# A nanobody against a STAS-like domain

The binder covered a mixed surface on a STAS-like domain-containing protein from Alcaligenaceae. Helices supplied a largely hydrophobic patch, and beside it ran a more polar strand edge with exposed backbone groups.

Target sequence: MDIYLKEFSRSPVLGQRHTARPIRDHINAELKAGHHVMINFRGIEVTQSFADELVGALVLEHGPEVISRISFAECSEASKGILVFVIRDRVRQRAIAASQLATTGPFPFSPRPMRHIA

Starting nanobody: EVQLVESGGGVVQPGGSLRLSCVASRINISRSTMAWYRQTPGNQRDWLATIFSFGLTIYADSVKGRFTVSRDNAKNTVYLQMNSLRPEDTALYYCRDQHNQYWGQGTLVTVSS

Folding the sequences together gives this model.
Amino acid sequence: MDIYLKEFSRSPVLGQRHTARPIRDHINAELKAGHHVMINFRGIEVTQSFADELVGALVLEHGPEVISRISFAECSEASKGILVFVIRDRVRQRAIAASQLATTGPFPFSPRPMRHIA
Amino acid sequence: EVQLVESGGGVVQPGGSLRLSCVASRINISRSTMAWYRQTPGNQRDWLATIFSFGLTIYADSVKGRFTVSRDNAKNTVYLQMNSLRPEDTALYYCRDQHNQYWGQGTLVTVSS
């Protein structure tokens, strides 16, 4: 699956989360089907908000293994910097959340329950 | 068609280090998303690490902090530096071109005393 961002914008900048959501949802469907996706940035700059909704949300939902099936092509230096920040930040947040579930999840820390003596 | 050739596997003691290489041909790795996987007999291949075309690296939790993926664009080569190796790291290691979905033939790493 190849996605060209310029096909979704009349301007050289994609800046808003609501514009990202339908593109993200299409990518999400492809990732859930086990497919690889290439996103082409030729002629398009993205804001952090757009990139976070497009890709950051996918990192949070799926984690790094699934995100490794996304390729990013023809990014400007500014867009590369934004992508690096968004992906790295959301990978860290997901790892923290997973660690917190492991330490505070259903595992009981309450006093030992009353045991029935045989 | 794309060709990927892994090398650098071998036998190493627990706590040791190895550096794997993946030499690519017929693709330009500077424009590719490249990944490392490993496989034990009877199991599916497990994802370990990815280096994106723009240089960002991401890792599976099982290897984060111990393994480092890098590349040398001039040699069209991807590396996996493996430190603090454990017996459970014993596997056949593969590199992959994620977009074109090509696999190498693998290089064997054995971690045993």

No binding was measured: all structures and outcomes here came from computational prediction. Residues are numbered sequentially along each chain, with no antibody numbering scheme.

In the starting model, the nanobody's CDR2 lay against target I67, F72 and the helix spanning K80 to R88. CDR1 and CDR3 met the polar side, around target H36, S68 and S71, while framework W47 rested on target P64, E65 and S68. Each trial mutated the parent, meaning the best nanobody so far, and was compared with it.

## The strand edge and its neighbours

Trial 1 made T33→K in CDR1, where the threonine had hydrogen-bonded to target S71. Predicted affinity decreased sharply, and the parent was kept. The lysine retained that bond and added others to the backbone of target S68 and I70. However, binder Q98 lost bonds to target H36 and S68, and binder F54 lost contact with target L83. The long side chain probably made its bonds at the cost of displacing its neighbours.

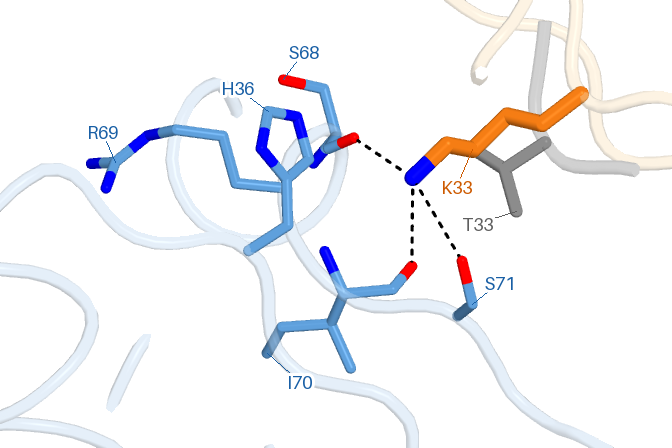
T33→K near target S68, I70 and S71, with the old side chain in gray, the new one in orange and target residues in blue. Each close-up shows one of several predicted models, with close polar atoms joined by dashes; a bond that most other predictions lack is treated as absent in the text.

Trial 2 combined T33→L, F54→W and Q101→R. T33 had bonded to target S71, F54 had packed against target F72, K80, L83 and V84, and Q101 had rested on target H36. The variant underperformed badly in silico and was dropped. The model could not place it reliably, so there were no new contacts to read. All three replacements were larger, which made crowding plausible, but none could be singled out.

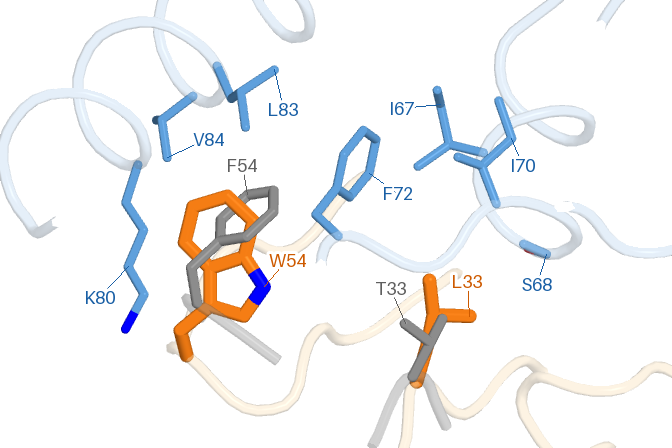
F54→W and T33→L, shown with target S68, I70, F72, K80, L83 and V84.

Trial 3 changed CDR2 with T50→V, F52→M and S53→G. T50 had touched target S68, F52 had packed on target I67 and F72, and S53 had hydrogen-bonded to the F72 backbone. Together they were predicted to diminish binding, so the parent stood. Valine and methionine preserved the packing, while glycine made no lasting contact. Binder T33 and Q98 lost their bonds to target S71 and S68 respectively, although binder W47 gained one to S68 and Q98 one to S71. This rearranged polar network may have fitted less well.

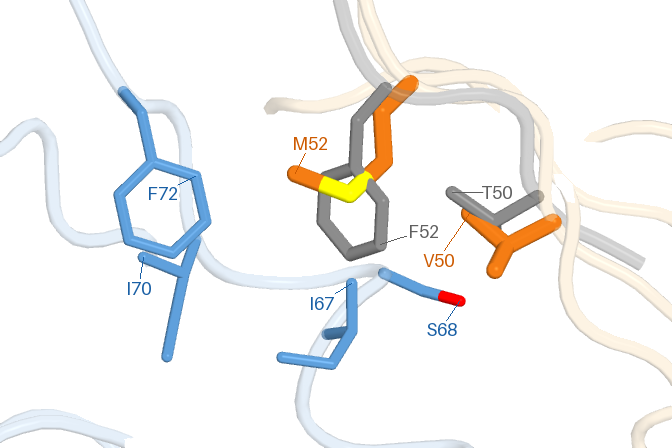
F52→M and T50→V beside target I67, S68, I70 and F72.

Trial 4 made Q98→S in CDR3. The glutamine had bonded to the side chain and backbone of target S68, and through its own backbone to target H36. Predicted affinity increased, and this became the parent. Serine kept the H36 bond, packed against target R69 and bonded to target S71. Binder T33 moved from S71 to pack on target S68 and bond to the target I70 backbone, and binder Y37 gained a bond to target E65. A shorter polar side chain seemingly let the surrounding residues settle closer.

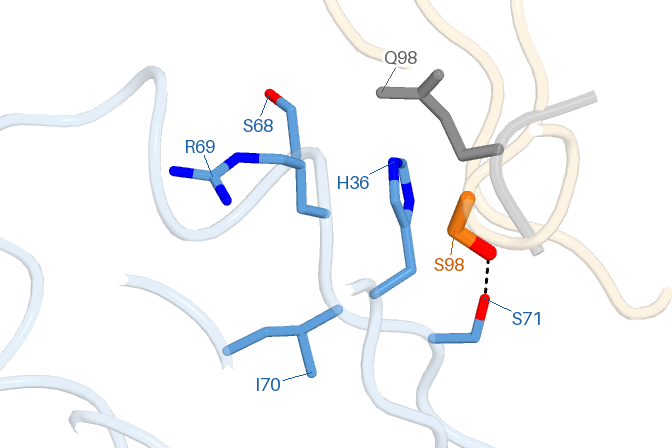
Q98→S among target H36, S68, R69, I70 and S71.

## The helical patch

Trial 5 introduced F54→M, L56→Q and I58→Y. F54 had occupied the patch around target F72, L83 and V84, L56 had lain against target V84, I87 and R88, and I58 had covered target P64 and I67. These mutations were predicted to diminish binding severely and were discarded. No dependable binding arrangement emerged. A polar glutamine and a bulky tyrosine could each have upset this nonpolar surface, though the trial did not separate them from the methionine.

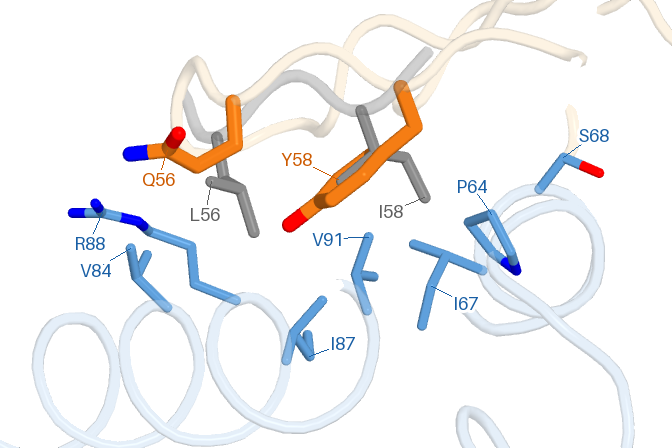
I58→Y and L56→Q, shown with target P64, I67, V84, I87 and R88.

## The rim and the CDR2 contacts

Trial 6 made R96→Y in CDR3, where the arginine had only grazed target H36. Predicted affinity was essentially unchanged, and the parent remained. The tyrosine hydrogen-bonded to H36, and binder S98, H99 and Q101 also gained bonds. Meanwhile binder T33, Y37 and W47 lost theirs to target I70, E65 and S68. The gains and losses appeared to cancel.

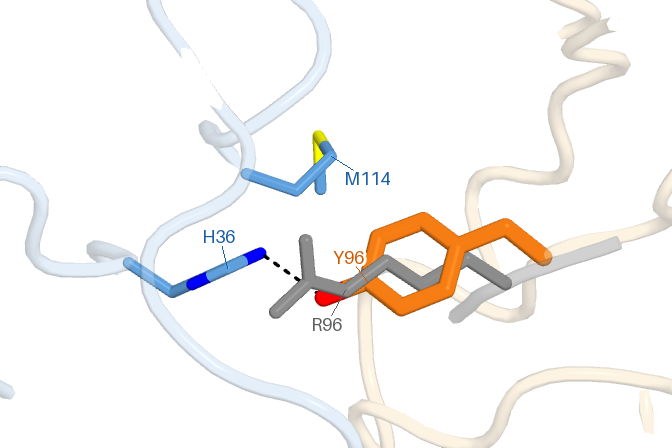
R96→Y with target H36 and M114.

Trial 7 altered CDR1 with N28→D, R31→K and S32→V. Neither N28 nor R31 had a persistent target contact, and S32 had merely brushed target S71. The variant outperformed the parent in silico and replaced it. The new residues were just as remote from the target. Binder T33 gained a backbone bond to S71, while binder Y37 lost its bond to target E65. The contacts did not clearly explain the gain, though a change in loop shape was possible.

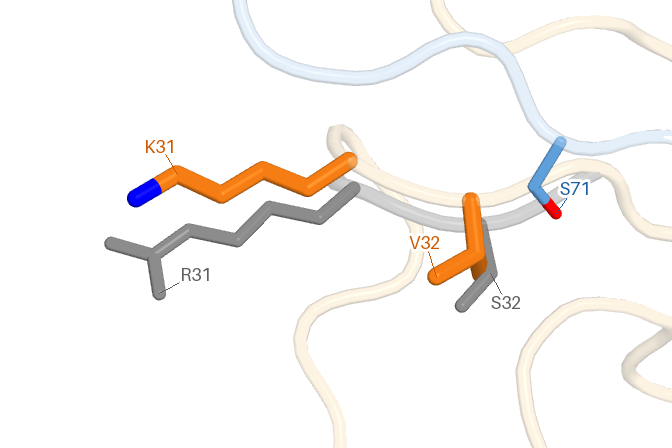
S32→V and R31→K, shown with target S71.

Trial 8 combined I58→L, H99→R and N100→T. I58 had packed on target P64 and I67, H99 had lightly touched target M38 and S71, and N100 had made no stable contact. The design performed on a par with the parent in silico and was not adopted. Leucine packed on target P64 and I87, arginine formed a salt bridge with target D2 and lay on M38, and threonine stayed clear. Either the new charge pair was worth little or the other changes offset it.

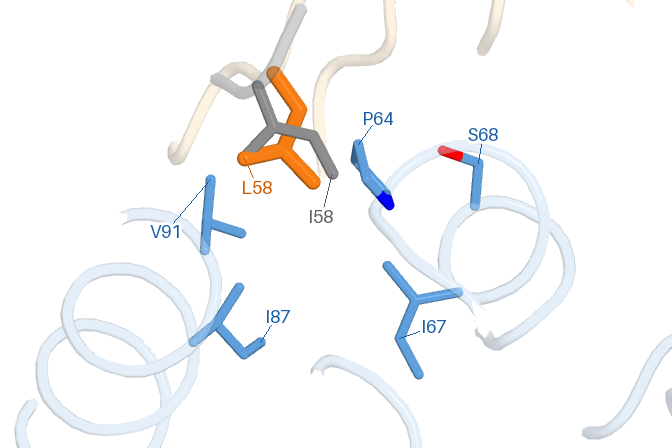
I58→L among target P64, I67, S68, I87 and V91.

Trial 9 paired F52→T with H99→R. F52 had packed against target I67 and F72, and H99 again started from its slight contact with target M38 and S71. The pair was predicted to boost binding and was carried forward. Arginine bridged to target D2 and packed on target H36, while threonine scarcely reached the phenylalanine's former partners. Binder T50 now packed on I67, and binder Y37 bonded to target S68 in place of binder W47 and T50. Binder T33 lost its backbone bond to S71. Removing the ring may have let CDR2 reseat, but neither mutation was tested alone.

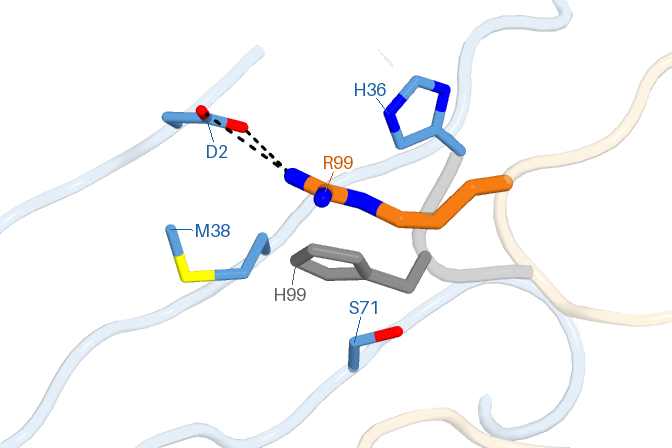
H99→R with target D2, H36, M38 and S71.

Trial 10 made T50→S, F54→L and R99→N. T50 had packed on target I67 and S68, F54 on target F72, K80, L83 and V84, and R99 had engaged target D2 and H36. Predicted affinity decreased steeply, leaving the parent in place. Leucine reached the same residues as the phenylalanine. Serine bonded to S68 but gave up the packing, asparagine lost the salt bridge and only skimmed H36 and target S71, and binder Y37 lost its S68 bond. The shortened side chains at 50 and 99 were the likelier causes.

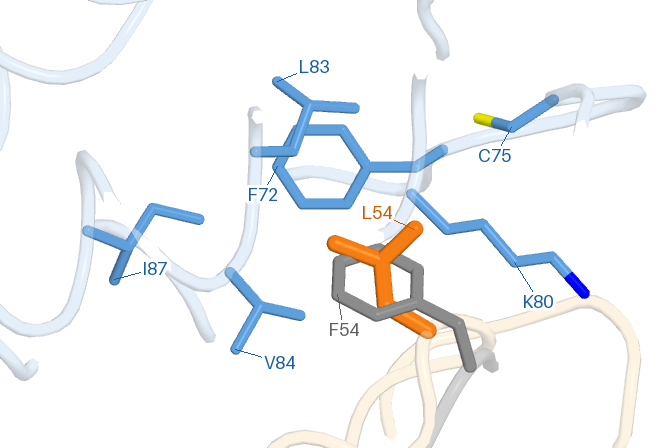
F54→L against target F72, K80, L83, V84 and I87.

Trial 11 tested S53→G alone, removing a serine that had bonded to the backbone of target F72. Predicted affinity held about level, and the parent was retained. Glycine had no steady contact, so the bond seemed dispensable here. This also made S53→G a less likely explanation for trial 3, although the parent had since changed.

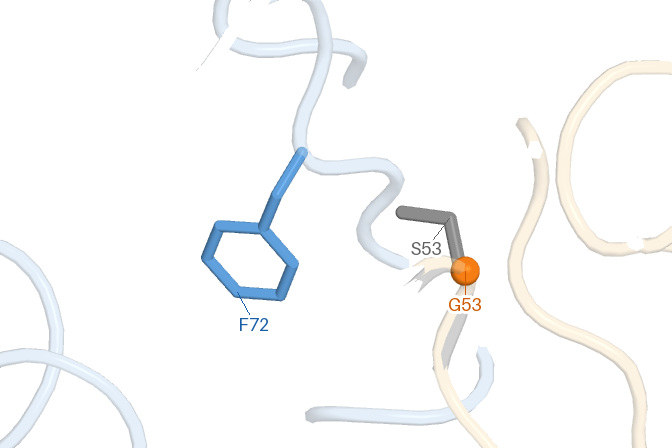
S53→G next to target F72.

## The helices and the contacts near target H36

Trial 12 combined L56→H, I58→T and R99→S. L56 had packed on target V84, I87 and R88, I58 on target P64 and I67, and R99 had reached target D2 and H36. This design underperformed by a wide margin in silico and was set aside. Histidine kept the leucine's partners, threonine held only P64, and serine made just a faint contact with H36. More polar side chains on the hydrophobic patch and a short one at 99 could both have contributed.

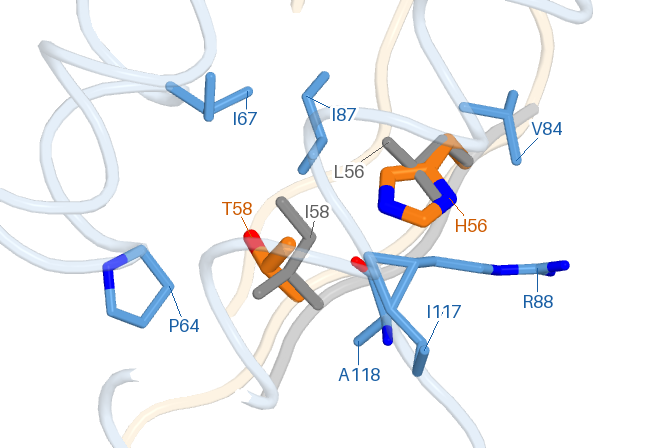
L56→H and I58→T with target P64, I67, V84, I87 and R88.

Trial 13 isolated F54→L, replacing the ring that had packed on target F72, K80, L83 and V84. The model predicted no appreciable change in binding, so the parent stayed. Leucine kept all those contacts except V84. The site apparently accepted a sizeable hydrophobic side chain without needing an aromatic one, which pointed further toward the other mutations in trial 10.

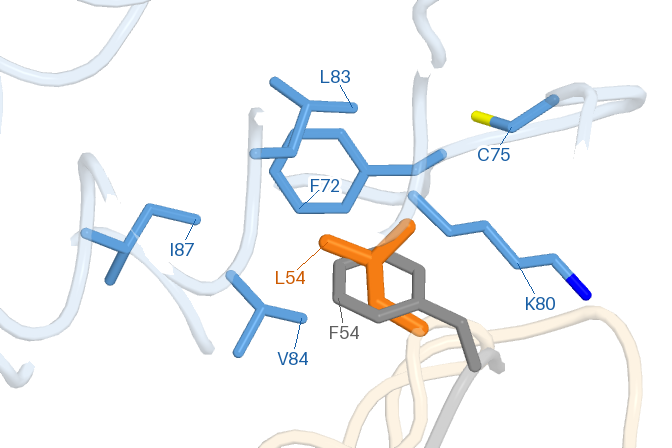
F54→L with target F72, C75, K80, L83 and V84.

Trial 14 made T52→D and L56→E. T52 had been in marginal contact with target I67 and F72, and L56 had packed on target V84, I87 and R88. A large decrease in predicted affinity ruled the pair out. Aspartate found no steady partner. Glutamate formed a salt bridge with R88 and still touched V84, but lost I87. Binder F54 and I58 gained contacts with target C75 and V91 respectively. Stripping water from carboxylates beside a nonpolar surface probably cost more than the salt bridge returned.

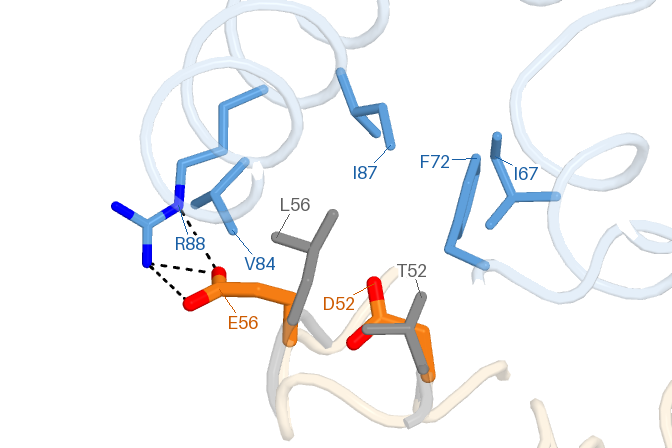
L56→E and T52→D near target I67, F72, V84, I87 and R88.

Trial 15 made I58→L alone, where the isoleucine had covered target P64 and I67. Variant and parent were about even in silico, and isoleucine was kept. Leucine held both contacts and added target I87. As in trial 8, the two similarly sized aliphatic side chains looked interchangeable.

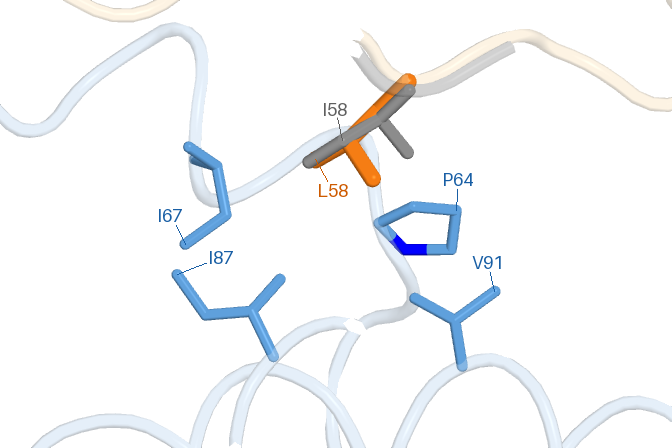
I58→L beside target P64, I67, I87 and V91.

Trial 16 made R99→K, replacing the arginine that had bridged to target D2 and packed on target H36. Predicted binding hardly moved, and the parent stood. Lysine packed on H36 without the salt bridge. That suggested a long, positively charged side chain was enough, even without direct pairing to D2.

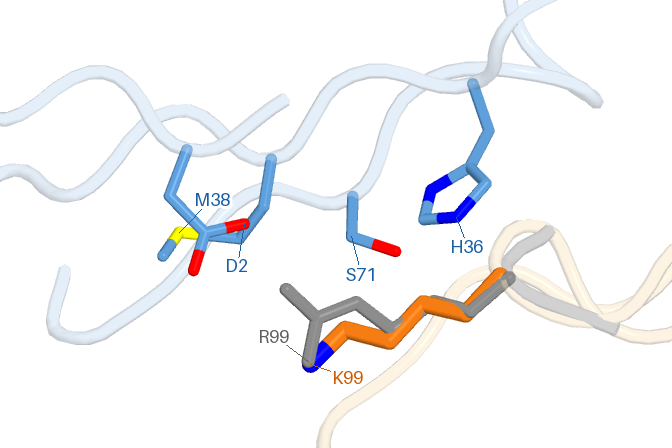
R99→K with target D2, H36, M38 and S71.

## The interface as a whole

The best design came from trial 9 and carried N28→D, R31→K, S32→V, F52→T, Q98→S and H99→R. It far outperformed the starting nanobody in silico, and its interface was predicted with confidence.

Final nanobody: EVQLVESGGGVVQPGGSLRLSCVASRIDISKVTMAWYRQTPGNQRDWLATITSFGLTIYADSVKGRFTVSRDNAKNTVYLQMNSLRPEDTALYYCRDSRNQYWGQGTLVTVSS

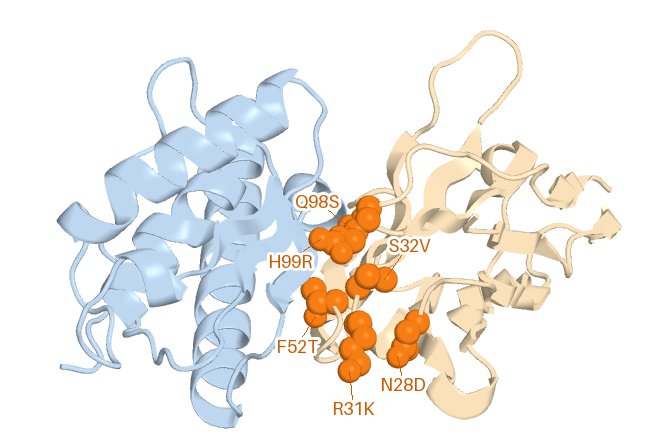
The final complex, with the target in pale blue, the binder in pale orange and side chains that differ from the start as orange spheres.

On the helical patch, the predictions favored hydrophobic side chains at binder 54, 56 and 58, covering target P64, I67, F72, L83, V84 and I87. Phenylalanine or leucine served at 54, and isoleucine or leucine at 58. Every design that put a polar or charged residue in place of L56 fared much worse, although each carried other mutations too.

Around target S68 to S71, the predictions favored compact polar residues: threonine at binder 33 and 50 and serine at 98, with framework Y37 and W47 alongside. Binder 52 did not need its ring, and 53 tolerated glycine. At binder 99, arginine or lysine lay against target H36, whereas short replacements appeared only in much weaker predicted binders.

The predictions argued against lysine at binder 33 and, less directly, against placing acidic residues at 52 and 56 together. They also gave little reason to pursue a new hydrogen bond or salt bridge if it disturbed the packing and bonds already in place.